Reading the interface between a minibinder and a bleomycin resistance protein

The surface covered by this 82-residue minibinder is a patch of strands and loops on a bleomycin resistance protein from Bacteroidota. It offers a mix of charged side chains, nonpolar side chains and exposed backbone.

Target sequence: MLTSVVPKLPFINKQETVNFYVNQLGFTLRSDYGDYLIMDKDGVELHFFSFPTIVPAKSDFMIYVRVDSDIESLFEKCRQGSSAVKIISRLESKPWGQKEFAIADPNGTCLTFGEAYS

Starting binder: GDDDDDDDESMEARHERAEAARLAQFERHVEEFLAAGFDVAEVLSYPEEEQKRRVLAFREKHFPGIPEYMALAILKRLKELQ

Every structure and binding outcome here is a computer prediction, and none has been measured. Each step applies swaps to the reference, meaning the best binder so far.

Step 1. Does D5S+E19W make the binder hold the target better? Binder Asp5 has no lasting contact. Binder Glu19, on helix 2, forms a salt bridge with target Lys94 and rests against target Trp96, near the target's similarly charged Glu100.

Prediction: No, it binds far worse. Ser5 stays unengaged, while Trp19 lies against target Lys94 and Trp96. Losing the salt bridge probably costs more than relieving the charge repulsion saves.

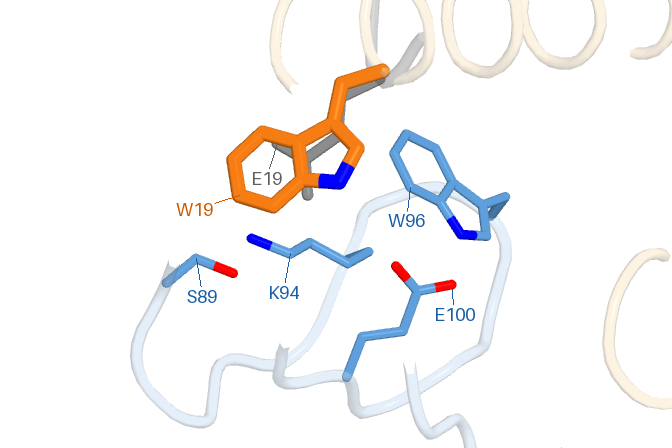
E19W is shown with the old side chain gray, the new one orange, and target Ser89, Lys94, Trp96 and Glu100 blue. These views use one predicted model apiece and draw its polar contacts as dashes; some don't hold up in repeat predictions, and the text doesn't count them.

Step 2. Can E19D+L23V out-bind the reference? It shortens both the acid paired with target Lys94 and binder Leu23, which covers target Pro95 and Trp96.

Prediction: No, it falls short. Asp19 keeps the salt bridge, but Val23 misses target Pro95, suggesting that reach matters here.

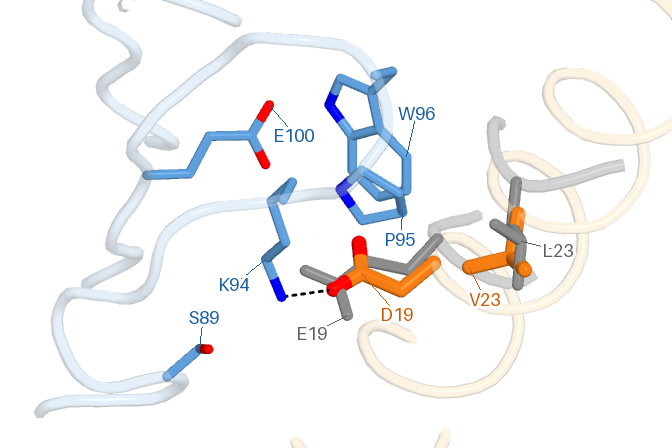
E19D+L23V appears beside target Lys94, Pro95, Trp96 and Glu100.

Step 3. How would binding shift with E12N+F26I? On binder helix 2, Glu12 pairs with target Lys86, and Phe26 lies against target Pro95 and Trp96.

Prediction: It would likely weaken sharply. Asn12 loses the salt bridge, Ile26 only grazes the two target rings, and binder Leu23 leaves target Trp96. Either swap could be responsible.

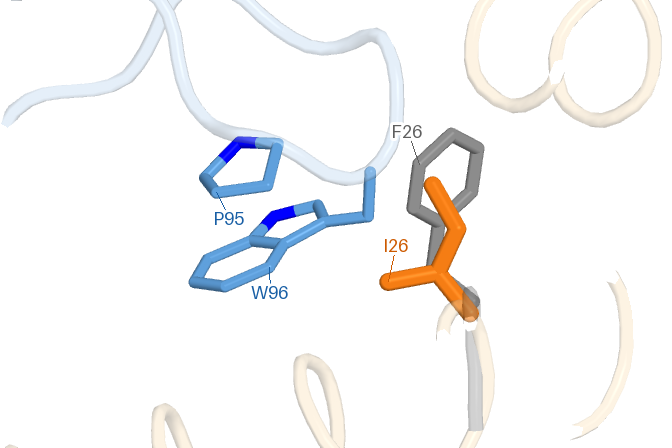
F26I is shown with target Pro95 and Trp96.

Step 4. Would F26I+M70W be an upgrade for binding? The same Phe26 swap now accompanies one on binder helix 5, where Met70 skims target Trp96.

Prediction: No, a large downgrade. Both new residues contact target Trp96, but binder Leu23 loses it, and binder Tyr69 loses target Gly97 and Gln98. The changed shapes seem to unsettle their neighbours.

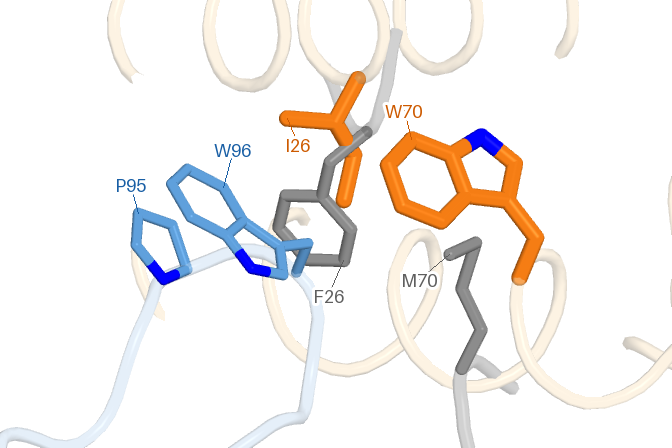
F26I+M70W appears with target Pro95 and Trp96.

Step 5. Should we worry that M11I+R14K might harm binding? Early in binder helix 2, Met11 touches target Ile88, Ala104 and Gly108. Binder Arg14 pairs with target Asp60 and hydrogen-bonds to the backbone of target Ser59.

Prediction: No, binding should improve, and this becomes the reference. Ile11 nestles against target Ala57, Lys58, Ser59 and Ile88, its backbone hydrogen-bonding to that of Ala57. Lys14 retains both of arginine's partners and adds a bond to the backbone of target Lys58, while binder His15 gains target Cys110. Together the swaps appear to seat the helix more closely against the target loop.

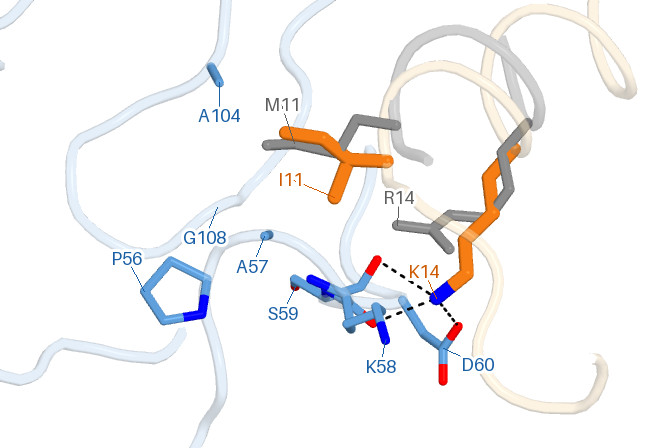
M11I+R14K is shown with target Pro56 through Asp60, Ala104 and Gly108.

Step 6. Does I11F+F26W improve binding? It enlarges binder Ile11, beside the target's Ala57 loop, and binder Phe26, on target Pro95 and Trp96.

Prediction: No, binding drops steeply. Phe11 keeps the backbone bond but trades target Lys58 and Ser59 for Pro56, Ala104 and Gly108. Trp26 keeps the same partners. Extra bulk may fit poorly, though the contacts do not explain so large a loss.

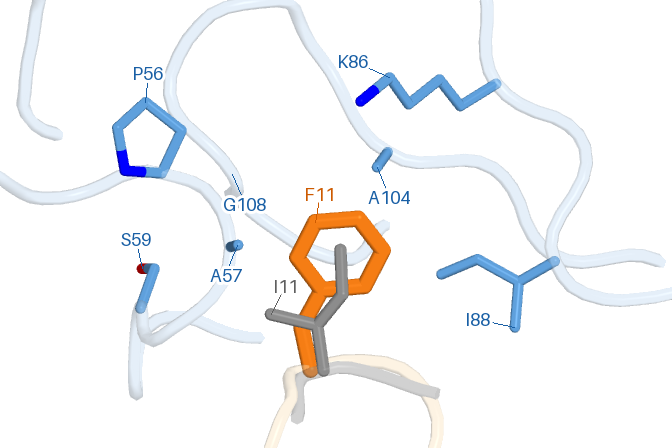
I11F appears among target Pro56, Ala57, Ser59, Ile88, Ala104 and Gly108.

Step 7. Can Y69A+M70F beat the reference? Binder Tyr69 spans target Trp96, Gly97, Gln98 and Ala116, whereas binder Met70 only brushes that tryptophan.

Prediction: No, it binds less well. Ala69 keeps only faint contact with target Gly97 and Ala116. Phe70 meets target Trp96, apparently without making up for the tyrosine's broad face.

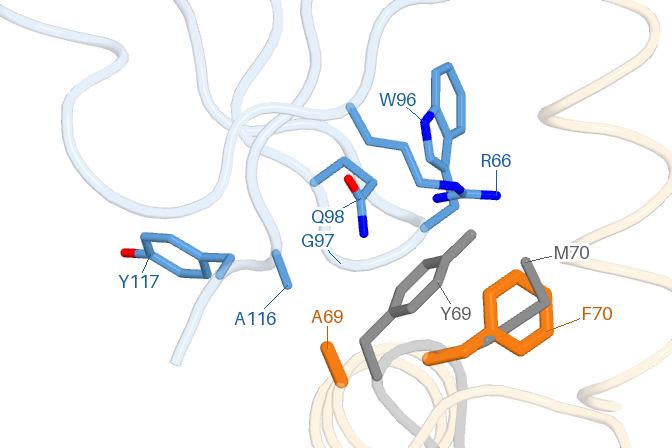
Y69A+M70F is shown with target Trp96, Gly97, Gln98 and Ala116.

Step 8. What would D8H+A73M do to binding? Binder Asp8, on helix 1, touches target Lys58, and binder Ala73, on helix 5, sits against target Trp96.

Prediction: It would probably weaken greatly. His8 adds a hydrogen bond to the backbone of target Lys58, but Met73 meets target Gly97 and Tyr117 instead of Trp96. Binder Ile11 loses its backbone bond and much of its loop contact. A long side chain at 73 may displace the binder.

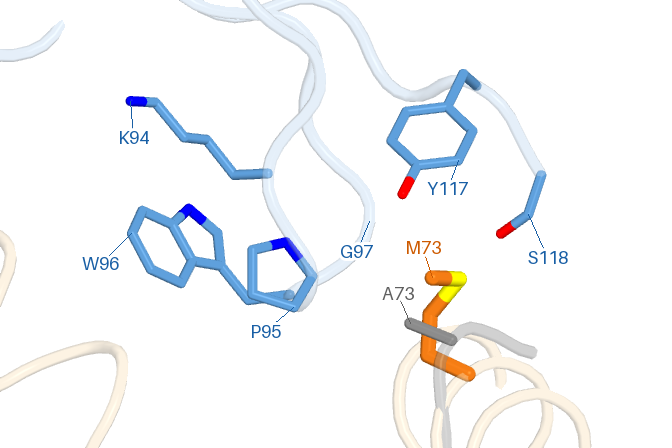
A73M appears near target Trp96, Gly97 and Tyr117.

Step 9. Suppose the binder takes on S10R+E12D: is that an upgrade? Its loop residue Ser10 grazes target Ala57, and its Glu12 pairs with target Lys86.

Prediction: No, a downgrade. Arg10 touches target Lys58 and bridges to target Asp60, and Asp12 keeps its charge partner. However, binder Asp8 and Ile11 lose target Lys58, and Ile11's backbone bond disappears, which may outweigh the added salt bridge.

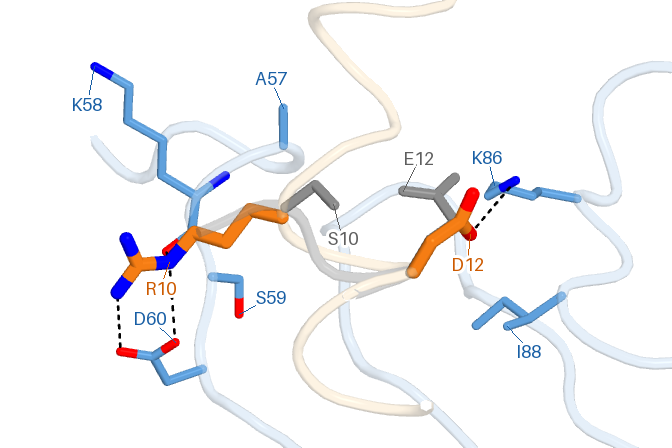
S10R+E12D is shown with target Ala57, Lys58, Asp60 and Lys86.

Step 10. Is I11F+E19Q cause for concern? Binder Ile11 lies along the target's Ala57 loop, and binder Glu19 pairs with target Lys94.

Prediction: Yes, binding is expected to worsen. Phe11 again leaves target Lys58 and Ser59. Neutral Gln19 keeps target Trp96 but cannot form a salt bridge. Either loss could matter, despite a new hydrogen bond from binder His15 to target Ser89.

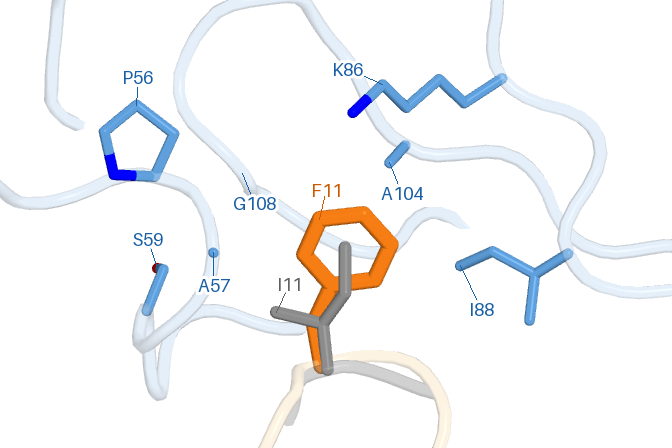
I11F appears with target Pro56, Ala57, Lys86, Ile88, Ala104 and Gly108.

Step 11. Does D3S+K14R strengthen binding? Binder Asp3, in a loop, has no regular partner. Binder Lys14 engages target Asp60 and the backbone of target Lys58 and Ser59.

Prediction: No, it binds worse. Arg14 loses the bond to target Lys58, and binder Ile11 partly lifts off the loop. Since Ser3 remains unengaged, the bulkier arginine is the likelier cause.

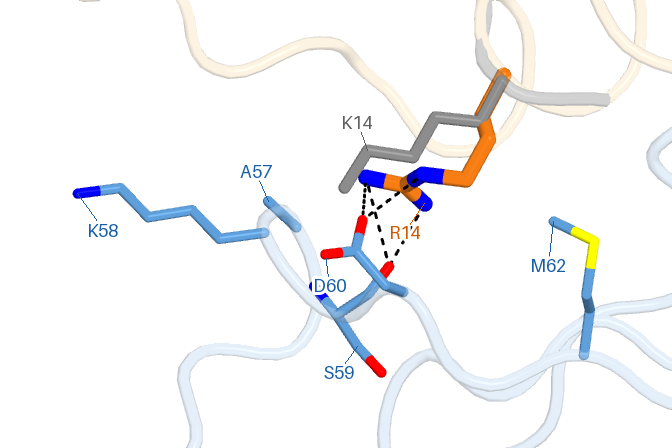
K14R is shown beside target Ala57 through Asp60 and Met62.

Step 12. Can L23V+A73V outdo the reference? Binder Leu23 and Ala73 both touch target Trp96, and Leu23 also reaches target Pro95.

Prediction: No, it falls far short. Val23 loses target Pro95, Val73 adds target Gly97, and binder Ile11 loses its backbone bond. That distant change echoes step 8, hinting that position 73 has little spare room.

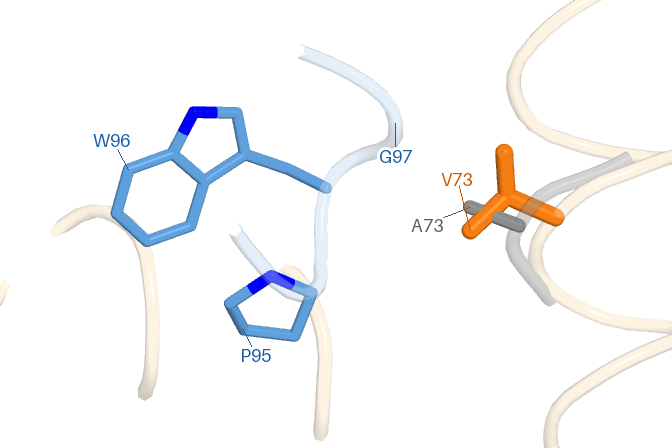
A73V appears with target Pro95, Trp96 and Gly97.

Step 13. How would binding respond to E9M+L23H? Binder Glu9, on helix 1, skims target Ala57 and Lys58, while binder Leu23 covers target Pro95 and Trp96.

Prediction: It would probably stay about the same, so the reference stands. Met9 remains peripheral. His23, unlike valine, reaches both target rings, which may be why it is tolerated.

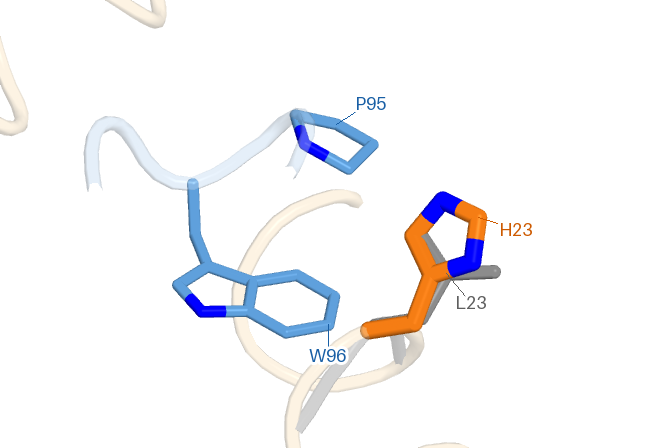
L23H is shown against target Pro95 and Trp96.

Step 14. Would K14N+E19F count as an upgrade? It replaces the binder's salt-bridge partners for target Asp60 and Lys94.

Prediction: No, a severe downgrade. Asn14 hydrogen-bonds to target Asp60 and touches target Met62, and Phe19 leans on target Lys94 and Trp96. Both salt bridges and binder Ile11's backbone bond vanish, plausibly accounting for the drop.

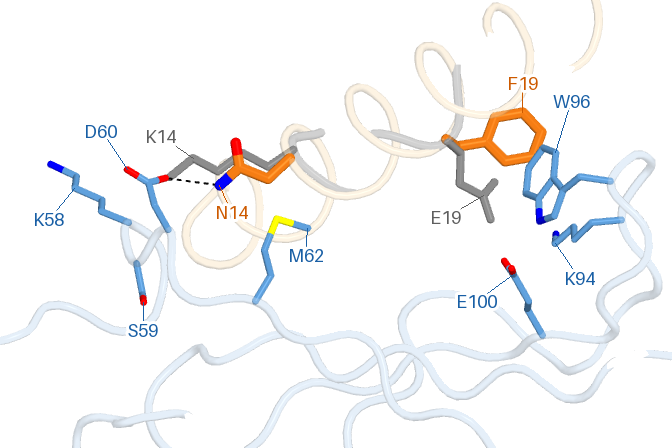
K14N+E19F appears with target Asp60, Met62, Lys94 and Trp96.

Step 15. Should E9D+M70E worry us? Binder Glu9 has only glancing contact with target Ala57 and Lys58, as does binder Met70 with target Trp96.

Prediction: No, it should enhance binding, and both swaps join the reference. Asp9 forms a salt bridge with target Lys58, which binder Asp8 releases, while Glu70 still only brushes target Trp96. The new charge pair is the likeliest explanation, although neither swap is tested alone.

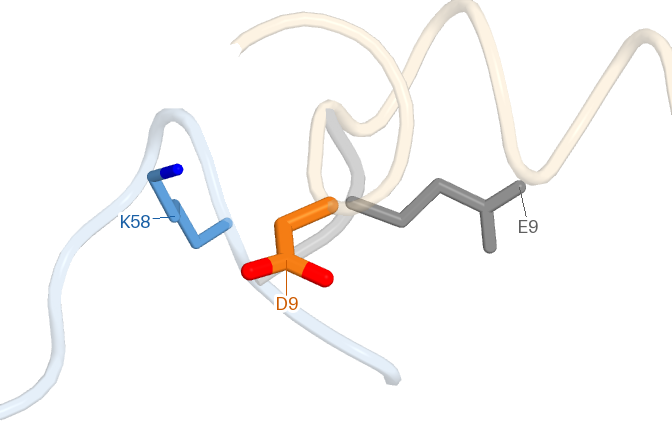
E9D is shown beside target Lys58.

Step 16. Does I11M+K14R, restoring two starting residues, now help binding? Binder Ile11 and Lys14 together hold the target loop from Ala57 to Asp60.

Prediction: No, it binds worse. Met11 returns to target Ile88, Ala104 and Gly108 without the backbone bond, and binder His15 loses target Cys110. Arg14 still engages the loop, but isoleucine and lysine together again seem to fit better.

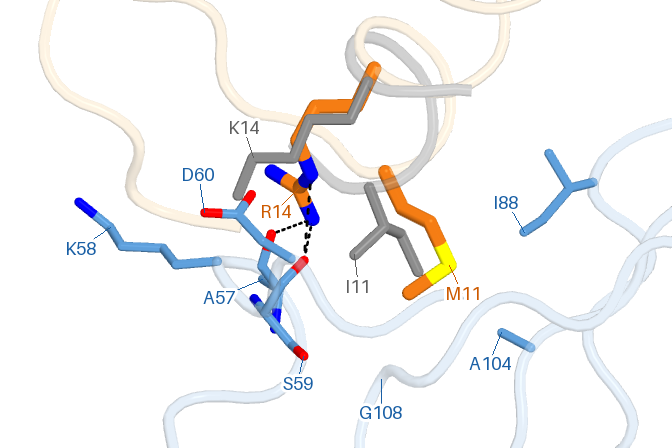
I11M+K14R appears with target Ala57 through Asp60, Ile88, Ala104 and Gly108.

The best design overall comes from step 15. It carries E9D+M11I+R14K+M70E and is predicted to bind far better than the start, with a confidently modelled interface.

Final binder: GDDDDDDDDSIEAKHERAEAARLAQFERHVEEFLAAGFDVAEVLSYPEEEQKRRVLAFREKHFPGIPEYEALAILKRLKELQ

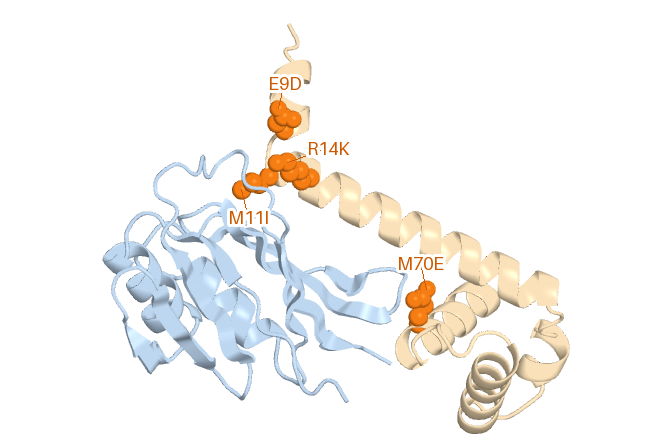
The final complex shows the target in pale blue and the binder in pale orange, with side chains changed from the start as orange spheres.

What does this target want? Because the swaps come in pairs, preferences at single positions are inferences. Along the target's Ala57 to Asp60 loop, the predictions favor binder Asp9 for a salt bridge, Ile11 for a close backbone approach, and Lys14 for charge pairing and hydrogen bonds. They also favor keeping binder Glu12 and Glu19 opposite target Lys86 and Lys94.

Around target Trp96, the predictions favor binder Phe26, a broad ring like Tyr69, a small Ala73, and a residue at 23 that also reaches target Pro95. Binder His15 and Arg22 contribute contacts but are never varied, and Glu70 sits at the margin. Designs fare worse in the predictions when they carry aromatics at binder positions 11, 19 or 70, enlarge position 73, remove salt bridges, or gain contacts at the expense of the backbone bond to target Ala57.